# Editing a minibinder against an LprI-like domain

A tyrosine on a short loop stands out in the otherwise helical site of this target, a lysozyme inhibitor LprI-like N-terminal domain-containing protein from Alphaproteobacteria. The neighboring helices offer nonpolar patches interspersed with aspartates.

Target sequence: MRYLISAIFATSVFLAASGLRAQENVDCGYPLNNNERTYCAEKALKDANATMEAAYETLKAKVVAMDDVLPEHLKGSPAALEEAQAAWLTFREKDCRAYSFPFKAGTRGNDLYRNCMIVMTMHRADDLAATLEDYGN

Starting minibinder, 85 residues: MSEEKLYKLIVAPGSSRRRYPPPFVGYIEAKTPEELLEELLRVAKRAKENGEEKLSVAKNYDDPEYDEVLKKLRERGVEIEEVTR

In silico complex, binder last:
């Protein structure tokens, strides 16, 4: 009775713990399999998008303030920035799709697309932050 | 606006000239250069245990503290290169 209960409990605990641990405690510095790579890549893209969006909103607030002190015929920087960002988002999608397209039948295509998206987004966030620095505080 | 520095790297084992890091990519975050060095040393050790002697990194932004961390890694015998933009 005690032996059978212990065996069932130990087996269930190991399987459940292993599954949860593999997903919740993933080492994104060195993912071990495709599921972990996908999890880590999606998290990295979400974080890169959040960083870019924050940099964009900060820059937009700056150019709105700069516009506010200009004569009407010289205003327009916030609209120009919004158009540039919209065009860039379209370019990112198309460029990363083109980059990964030859391998779309396999997991390599997914890896190429996600890494392209992450790196482009990281660099865009940096470019927006650098533009804010160029404008001065 | 965040006043805390945040270092984000994409790390891949192996080496080659690439537009982006190759497959088996790791994603590292650190709040300080000391944390970044510790994380990169840990990843390098795991990579070496799996037969990968060289690492490639893509940085989220340029910062002299990244260069100092990479220098310390190289002084510890880690072969590491930056992917160019």
């Amino acid at each position: 009775m005690r032996y059978l209960i212990s065996a069932i409990f130990a087996t269930s605990v190991f399987l459940a713990a292993s599954g949860l641990r593999a997903q919740e405690n993933v080492d994104c510095g060195y993912p071990l399999n495709n599921n972990e790579r996908t999890y880590c890549a999606e998290k990295a893209l979400k974080d890169a998008n959040a960083t870019m969006e924050a940099a964009y909103e900060t820059l937009k607030a700056k150019v709105v303030a700069m516009d506010d002190v200009l004569p009407e015929h010289l205003k327009g920087s916030p609209a120009a920035l919004e158009e540039a960002q919209a065009a860039w988002l379209t370019f990112r999608e198309k460029d990363c799709r083109a980059y990964s397209f030859p391998f779309k039948a396999g997991t390599r295509g997914n890896d190429l697309y996600r890494n392209c998206m992450i790196v482009m987004t990281m660099h865009r966030a940096d470019d927006l932050a650098a533009t804010l620095e160029d404008y001065g505080n | 606006m965040s006043e805390e520095k945040l270092y984000k790297l994409i790390v891949a084992p192996g080496s080659s000239r690439r537009r982006y890091p190759p497959p088996f990519v790791g994603y590292i975050e650190a709040k300080t250069p000391e944390e970044l060095l510790e994380e990169l040393l840990r990843v390098a050790k795991r990579a070496k245990e799996n037969g990968e002697e060289k690492l490639s990194v893509a940085k989220n932004y340029d910062d002299p503290e990244y260069d100092e961390v990479l220098k310390k890694l190289r002084e510890r015998g880690v072969e590491i290169e930056e992917v160019t933009r």

All structures and changes in binding described here are computed predictions, not laboratory measurements. Each mutant is made from, and compared with, the best design so far, called the incumbent. Edits always refer to the binder.

## Ile10Glu + Tyr27Phe

Ile10, on the binder's first strand, rests against target Ile118. Tyr27, on the second, pairs its backbone with target Cys28, covers target Cys40, Ala41, Ala44 and Ile118, and hydrogen-bonds to target Asn115. The calculation strongly disfavors this mutant, and no reliable pose emerges. A carboxylate beside a nonpolar patch or the missing hydroxyl could be responsible, but the two cannot be separated.

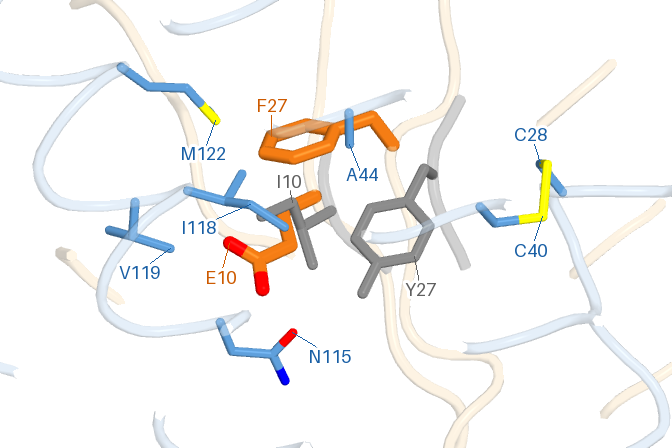
Ile10Glu + Tyr27Phe laid onto the earlier pose, with old side chains gray, new ones orange, and target residues, including Cys28, Asn115 and Ile118, blue. Only one of the repeated predictions is pictured each time, with dashes for its possible hydrogen bonds; the description keeps to bonds found in a majority of the models.

## Val25Ile

Val25, on the binder's second strand, only grazes target Cys28 and Pro31. With isoleucine the modelled interface improves, and this mutant becomes the incumbent. Ile25 reaches the target's loop tyrosine, Tyr30, while binder Ile10 meets target Asn115 and binder Tyr27 adds a backbone hydrogen bond to target Gly29. The extra carbon probably closes a gap while preserving the beta branching that suits a strand.

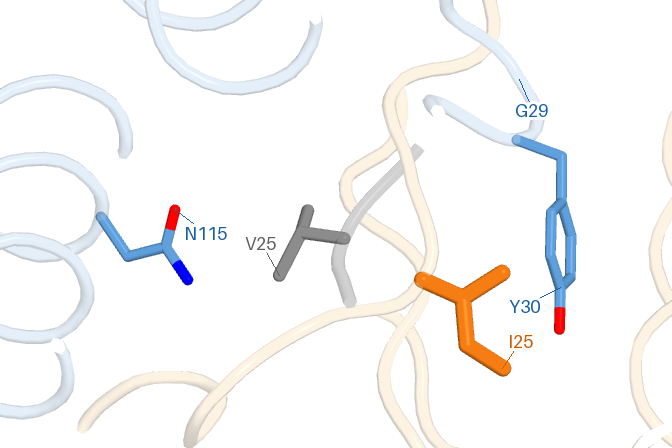
Val25Ile with target Gly29, Tyr30 and Asn115.

## Ala58Val + Tyr61Ala

Ala58, on the binder's third strand, scarcely reaches target Val119 and Met122, and loop residue Tyr61 lies against target Asp126. The pair is predicted to be advantageous, and both edits are carried forward. Val58 now sits against both nonpolar residues, Ala61 largely withdraws from the aspartate, and binder Phe24 gains contact with target Cys40 and Ala41. Better hydrophobic filling is plausible, though neither edit can be credited alone.

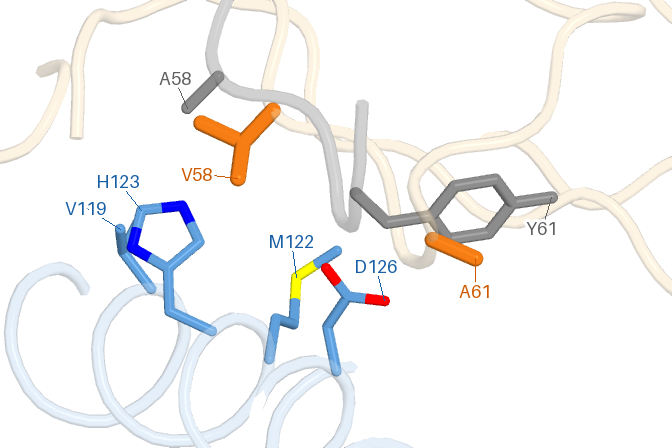
Ala58Val + Tyr61Ala with target Val119, Met122, His123 and Asp126.

## Gly26Thr

Gly26, on the binder's second strand, skims target Cys28, Gly29 and Pro31. Threonine is predicted to be severely damaging, so glycine stays. The binder can no longer be placed with confidence, perhaps because a side chain here keeps the strand from settling against the target loop.

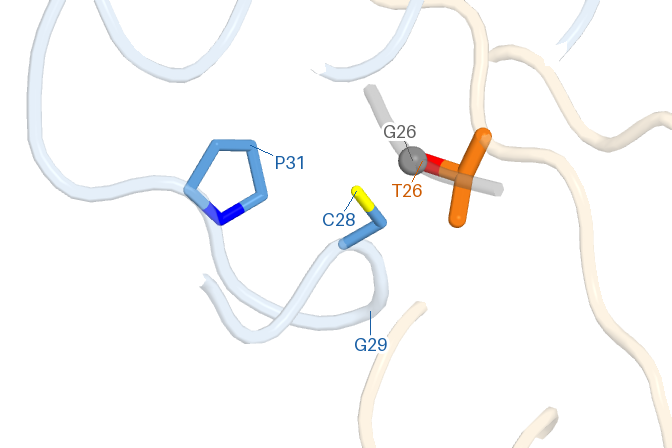
Gly26Thr with target Cys28, Gly29 and Pro31.

## Arg85Met

The binder's terminal Arg85 leans on target His123, hydrogen-bonds to its backbone, and forms salt bridges with target Asp126 and Asp127. The edit is expected to reduce affinity and is dropped. Methionine still touches the histidine but loses the polar interactions, suggesting that this acidic stretch of helix rewards more than a long side chain.

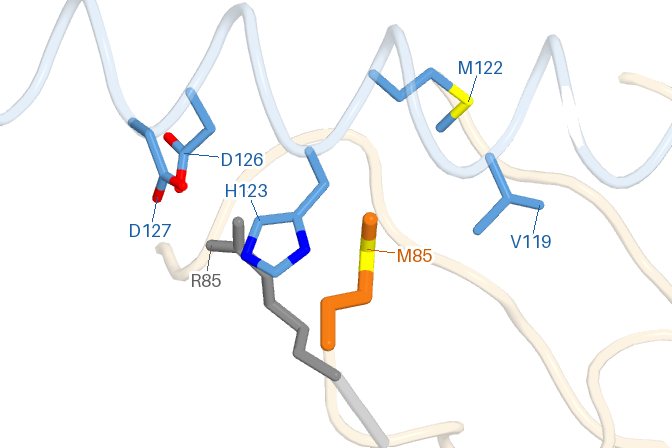
Arg85Met near target His123, Asp126 and Asp127.

## Phe24Tyr

Phe24, in a binder loop, sits on target Cys40 and Ala41. The modelled interface deteriorates with tyrosine, and the incumbent stands. The ring now meets target Asn115 instead, and binder Tyr27 loses target Lys43 and Asp47. The added hydroxyl may fit poorly on the small nonpolar patch, displacing the ring.

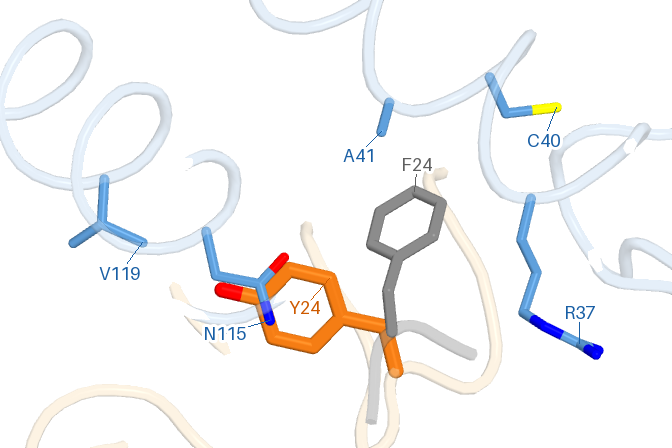
Phe24Tyr near target Cys40, Ala41 and Asn115.

## Lys8Pro + Ile25Gln

Lys8, on the binder's first strand, forms a salt bridge with target Asp47, while Ile25 touches target Tyr30. This mutant is heavily disfavored by the calculation and is discarded. There is no dependable pose to inspect. Proline removes a charge and a backbone hydrogen-bond donor, and glutamine makes a nonpolar contact polar, so either could be at fault.

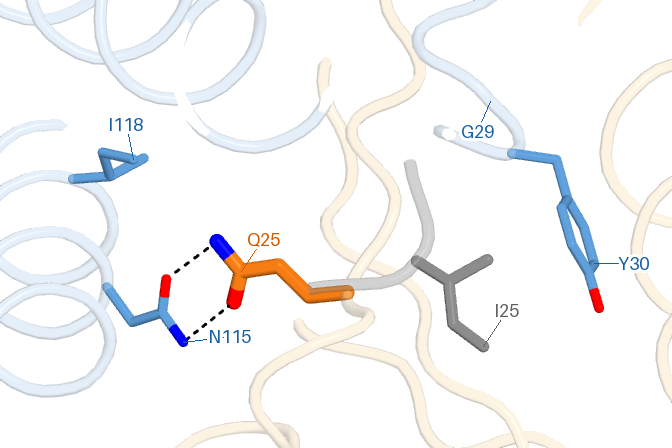
Ile25Gln with target Gly29, Tyr30, Asn115 and Ile118.

## Glu29Pro

Glu29, on the binder's second strand, pairs with target Lys43 but also lies near the like-charged target Asp47. Proline is expected to reduce affinity sharply and is not kept. The model finds no convincing arrangement of the complex. Any relief from repulsion is probably outweighed by a lost salt bridge or a distorted strand.

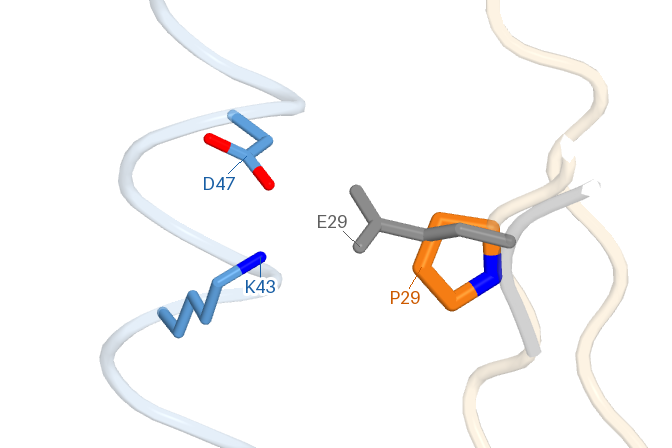
Glu29Pro with target Lys43 and Asp47.

## Ala12Gly + Pro21Val

Ala12, on the binder's first strand, has no consistent target contact, and the backbone of loop residue Pro21 hydrogen-bonds to target Asn115. The calculation favors this mutant, making it the incumbent. Gly12 remains out of steady contact, Val21 merely brushes the asparagine, and binder Tyr20 loses a backbone hydrogen bond to target Tyr99. Binder Glu39 no longer sits near the like-charged target Asp27, but contacts at the edited positions do not explain the gain.

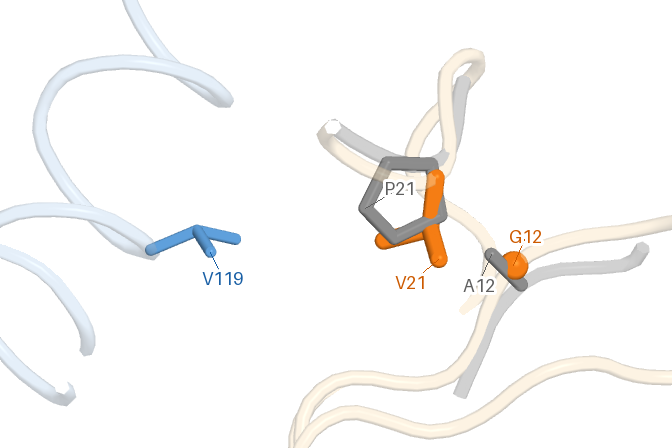
Ala12Gly + Pro21Val with target Val119.

## Lys8Arg

Binder Lys8 still forms its salt bridge with target Asp47. Arginine is predicted to be tolerated, with no clear gain, so the incumbent keeps lysine. Arg8 preserves the bridge, lies along the aspartate and adds a hydrogen bond to target Thr51. Positive charge, which both residues supply, may be what counts.

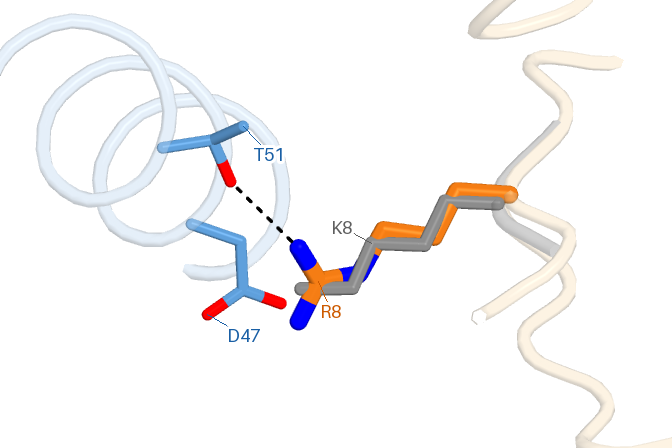
Lys8Arg with target Asp47 and Thr51.

## Arg42Met + Val58Met

Arg42, on the binder's first helix, pairs with target Asp27, and Val58 touches target Val119. Together the methionines are predicted to be highly damaging, and neither is retained. The pose becomes uncertain. Loss of the salt bridge and crowding at position 58 are both possible causes.

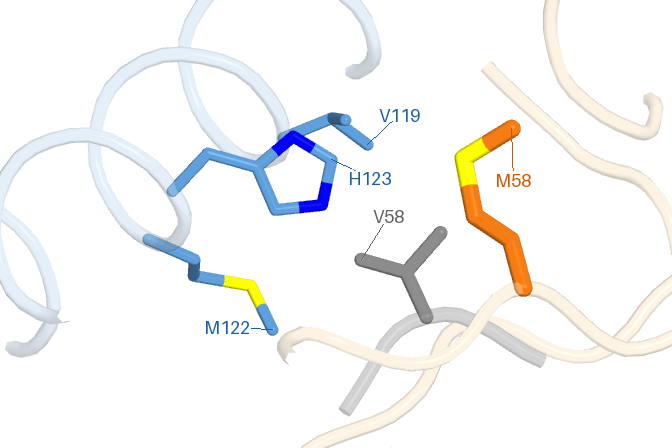
Val58Met with target Val119, Met122 and His123.

## Phe24Gly

In the incumbent, Phe24 covers target Arg37, Cys40 and Ala41. Without the ring, the modelled interface deteriorates steeply, and the edit is rejected. Gly24 makes only glancing contact with target Cys28 and Gly29, and binder Lys8 loses its bridge to target Asp47. The ring seems to help position the neighboring strands as well as filling its own patch.

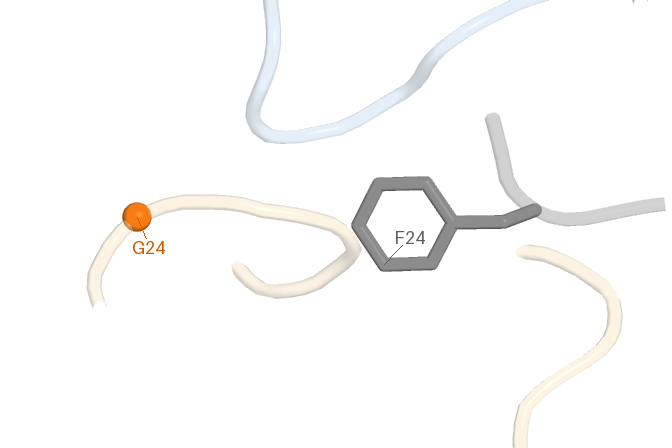
Phe24Gly, with the old binder laid onto the new pose.

## Tyr20Arg

Tyr20, in a binder loop, spreads across target Tyr99, Asn115, Cys116, Val119 and Met120. Arginine is expected to enhance affinity and joins the incumbent. Arg20 stays against target Tyr99 and takes over the salt bridge to target Asp95 from binder Arg19, while binder Val21 settles onto target Tyr99, Asn115 and Cys116. The loop appears to divide the work better, with arginine serving the charge and valine covering part of the vacated surface.

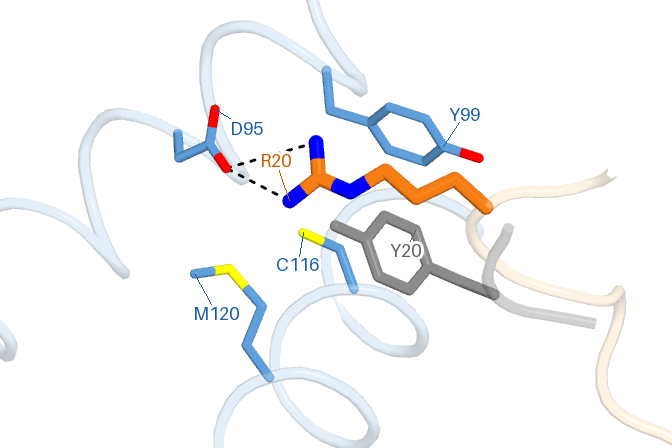
Tyr20Arg with target Asp95, Tyr99, Cys116 and Met120, the old binder laid onto the new pose.

## Phe24Trp

Binder Phe24 still rests on target Arg37, Cys40 and Ala41. Tryptophan is strongly disfavored by the calculation, leaving the incumbent unchanged. The indole lies against target Tyr30, which binder Ile25 gives up for target Asn115. The larger ring probably cannot fit the original patch and shifts its neighbor too.

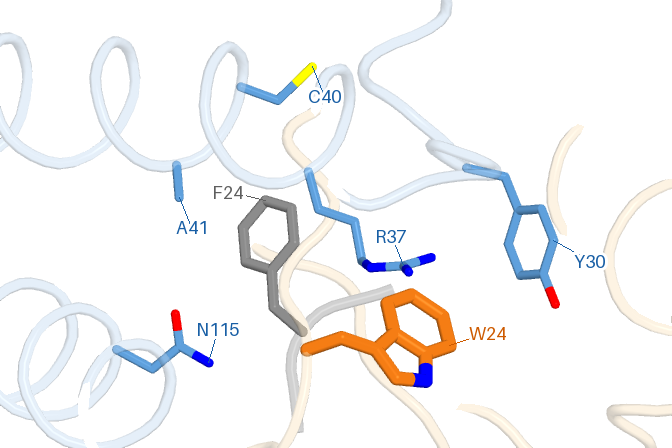
Phe24Trp with target Tyr30, Arg37, Cys40, Ala41 and Asn115.

## Tyr27Ala + Arg42Asn

Besides pairing with the backbone of target Cys28, binder Tyr27 now contacts target Lys43, Ala44 and Asp47, hydrogen-bonding to the last. Binder Arg42 bridges to target Asp27. The mutant is predicted to be damaging and is set aside. Ala27 keeps the backbone pairing and extends it to target Gly29, but the ring's contacts vanish and Asn42 finds no lasting partner. Backbone pairing apparently cannot offset the combined side-chain losses.

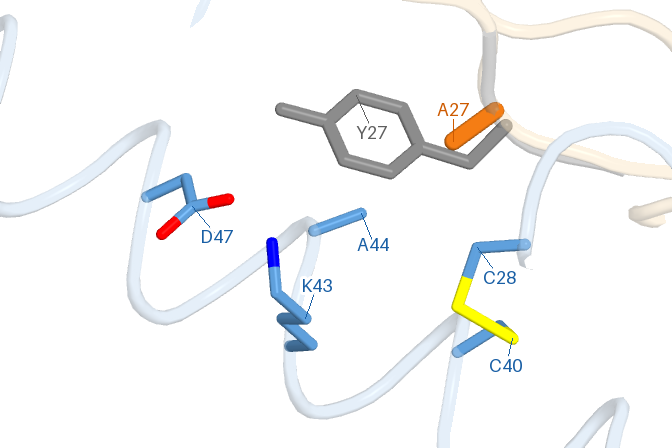
Tyr27Ala with target Cys28, Cys40, Lys43, Ala44 and Asp47.

## Gly26Gln + Arg85Lys

Binder Gly26 passes lightly over the target loop, while Arg85 touches target His123 and pairs with target Asp127. These edits are expected to reduce affinity greatly, and neither is adopted. Gln26 contacts target Gly29 and Pro31 and hydrogen-bonds to the glycine's backbone, yet binder Phe24 leaves its patch. Lys85 keeps its charge but loses the salt bridge. Either edit may contribute, and the new loop contacts may come at the cost of the wider fit.

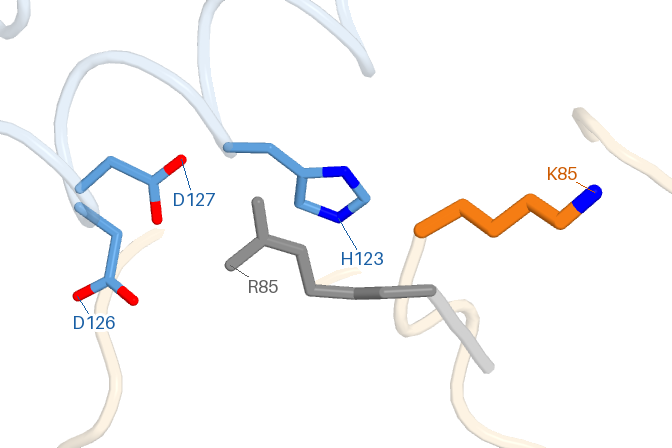
Arg85Lys with target His123, Asp126 and Asp127.

## Tyr27Lys + Ala47Trp

Binder Tyr27 lies across target Lys43, Ala44 and Asp47, and Ala47, on the binder's first helix, just reaches target Tyr30. The modelled interface deteriorates badly, so the incumbent remains. Lys27 forms a salt bridge with target Asp47, and Trp47 meets target Tyr30 and hydrogen-bonds to the backbone of target Gly29. However, binder Phe24 loses target Cys40 and Ala41, a displacement that may outweigh those gains, whichever edit causes it.

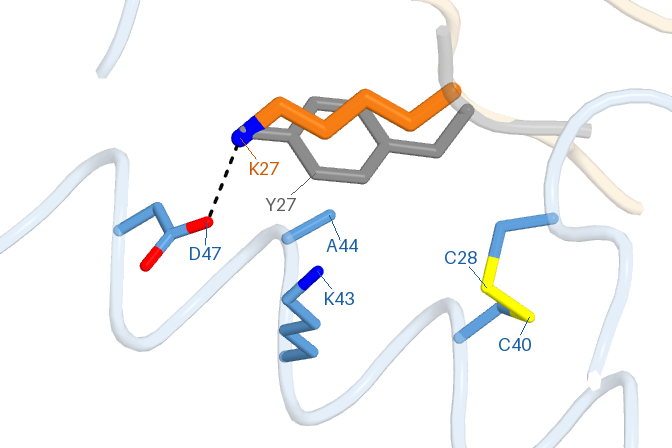
Tyr27Lys with target Cys28, Cys40, Lys43, Ala44 and Asp47.

## Lys8Arg + Ala61Gly

Binder Lys8 pairs with target Asp47, and Ala61 has only marginal contact with target Asp126. The calculation is essentially indifferent, and the edits are not carried forward. Arg8 keeps the bridge, Gly61 grazes target Thr51, and binder Asn60 picks up target Thr51 and Met122, while binder Asn50 loses target Tyr30. These changes may simply cancel.

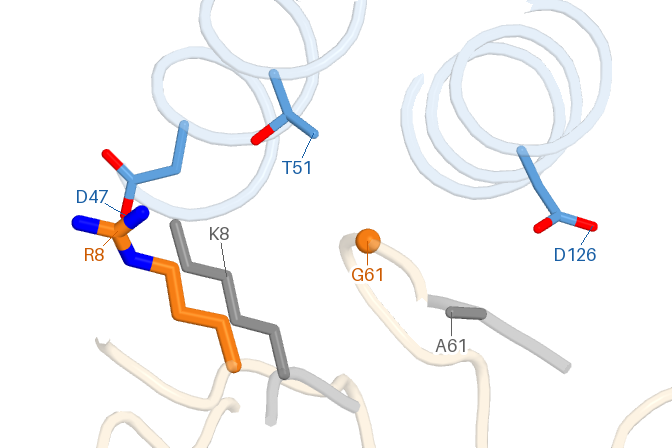
Lys8Arg + Ala61Gly with target Asp47, Thr51 and Asp126.

## Phe24Asp

The ring of binder Phe24 touches the positively charged target Arg37 as well as target Cys40 and Ala41. Aspartate is predicted to be very damaging and is rejected. It forms a salt bridge with the arginine, but abandons the nonpolar patch and approaches target Asp111, while binder Tyr27 loses target Lys43 and Asp47. The ion pair probably cannot repay the lost packing and added repulsion.

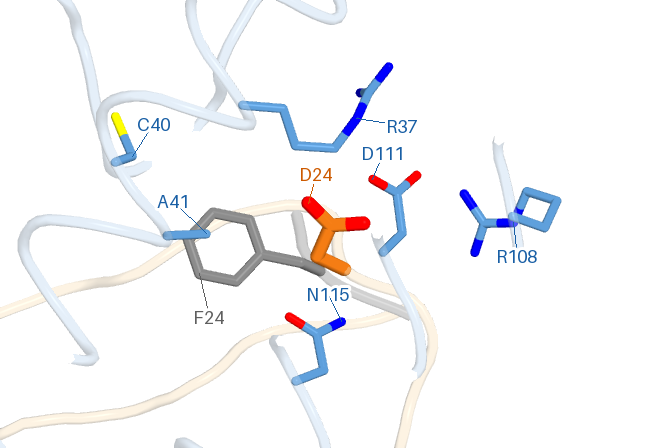
Phe24Asp near target Arg37, Cys40, Ala41 and Asp111.

## The resulting design

The best design overall carries Ala12Gly + Tyr20Arg + Pro21Val + Val25Ile + Ala58Val + Tyr61Ala. The calculation strongly favors it over the start, and its interface is predicted with confidence.

Final sequence: MSEEKLYKLIVGPGSSRRRRVPPFIGYIEAKTPEELLEELLRVAKRAKENGEEKLSVVKNADDPEYDEVLKKLRERGVEIEEVTR

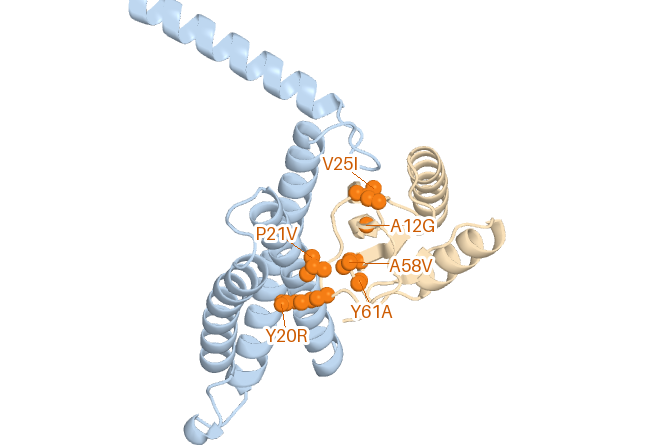
The whole final complex, with the target pale blue, the binder pale orange and side chains that differ from the start as orange spheres.

## What this target wants from a binder

The predictions favor a binder strand paired with the backbone of target Cys28 and flanked by closely fitted side chains. The clearest preference is phenylalanine at binder position 24, over target Arg37, Cys40 and Ala41: tyrosine is disfavored, and glycine, tryptophan and aspartate much more so. Isoleucine at 25 reaches target Tyr30, and 26 is best left as glycine. Tyrosine at 27 appears useful, although it is only ever changed alongside another position.

On the target's later helices, the calculation favors binder Arg20 against target Asp95 and Tyr99. Binder Ile10, Val21 and Val58 supply branched nonpolar side chains along the stretch from target Asn115 to Met122, though the evidence for each comes from paired edits. Positive charges face other target aspartates: lysine or arginine at binder position 8 for Asp47, arginine at 85 for Asp127 and, less certainly, arginine at 42 for Asp27.

The predictions argue against proline in the contacting strands, against removing these salt bridges, and against charged or polar replacements at the nonpolar contacts. They also disfavor gaining a hydrogen bond or ion pair at the price of moving binder Phe24 off its patch.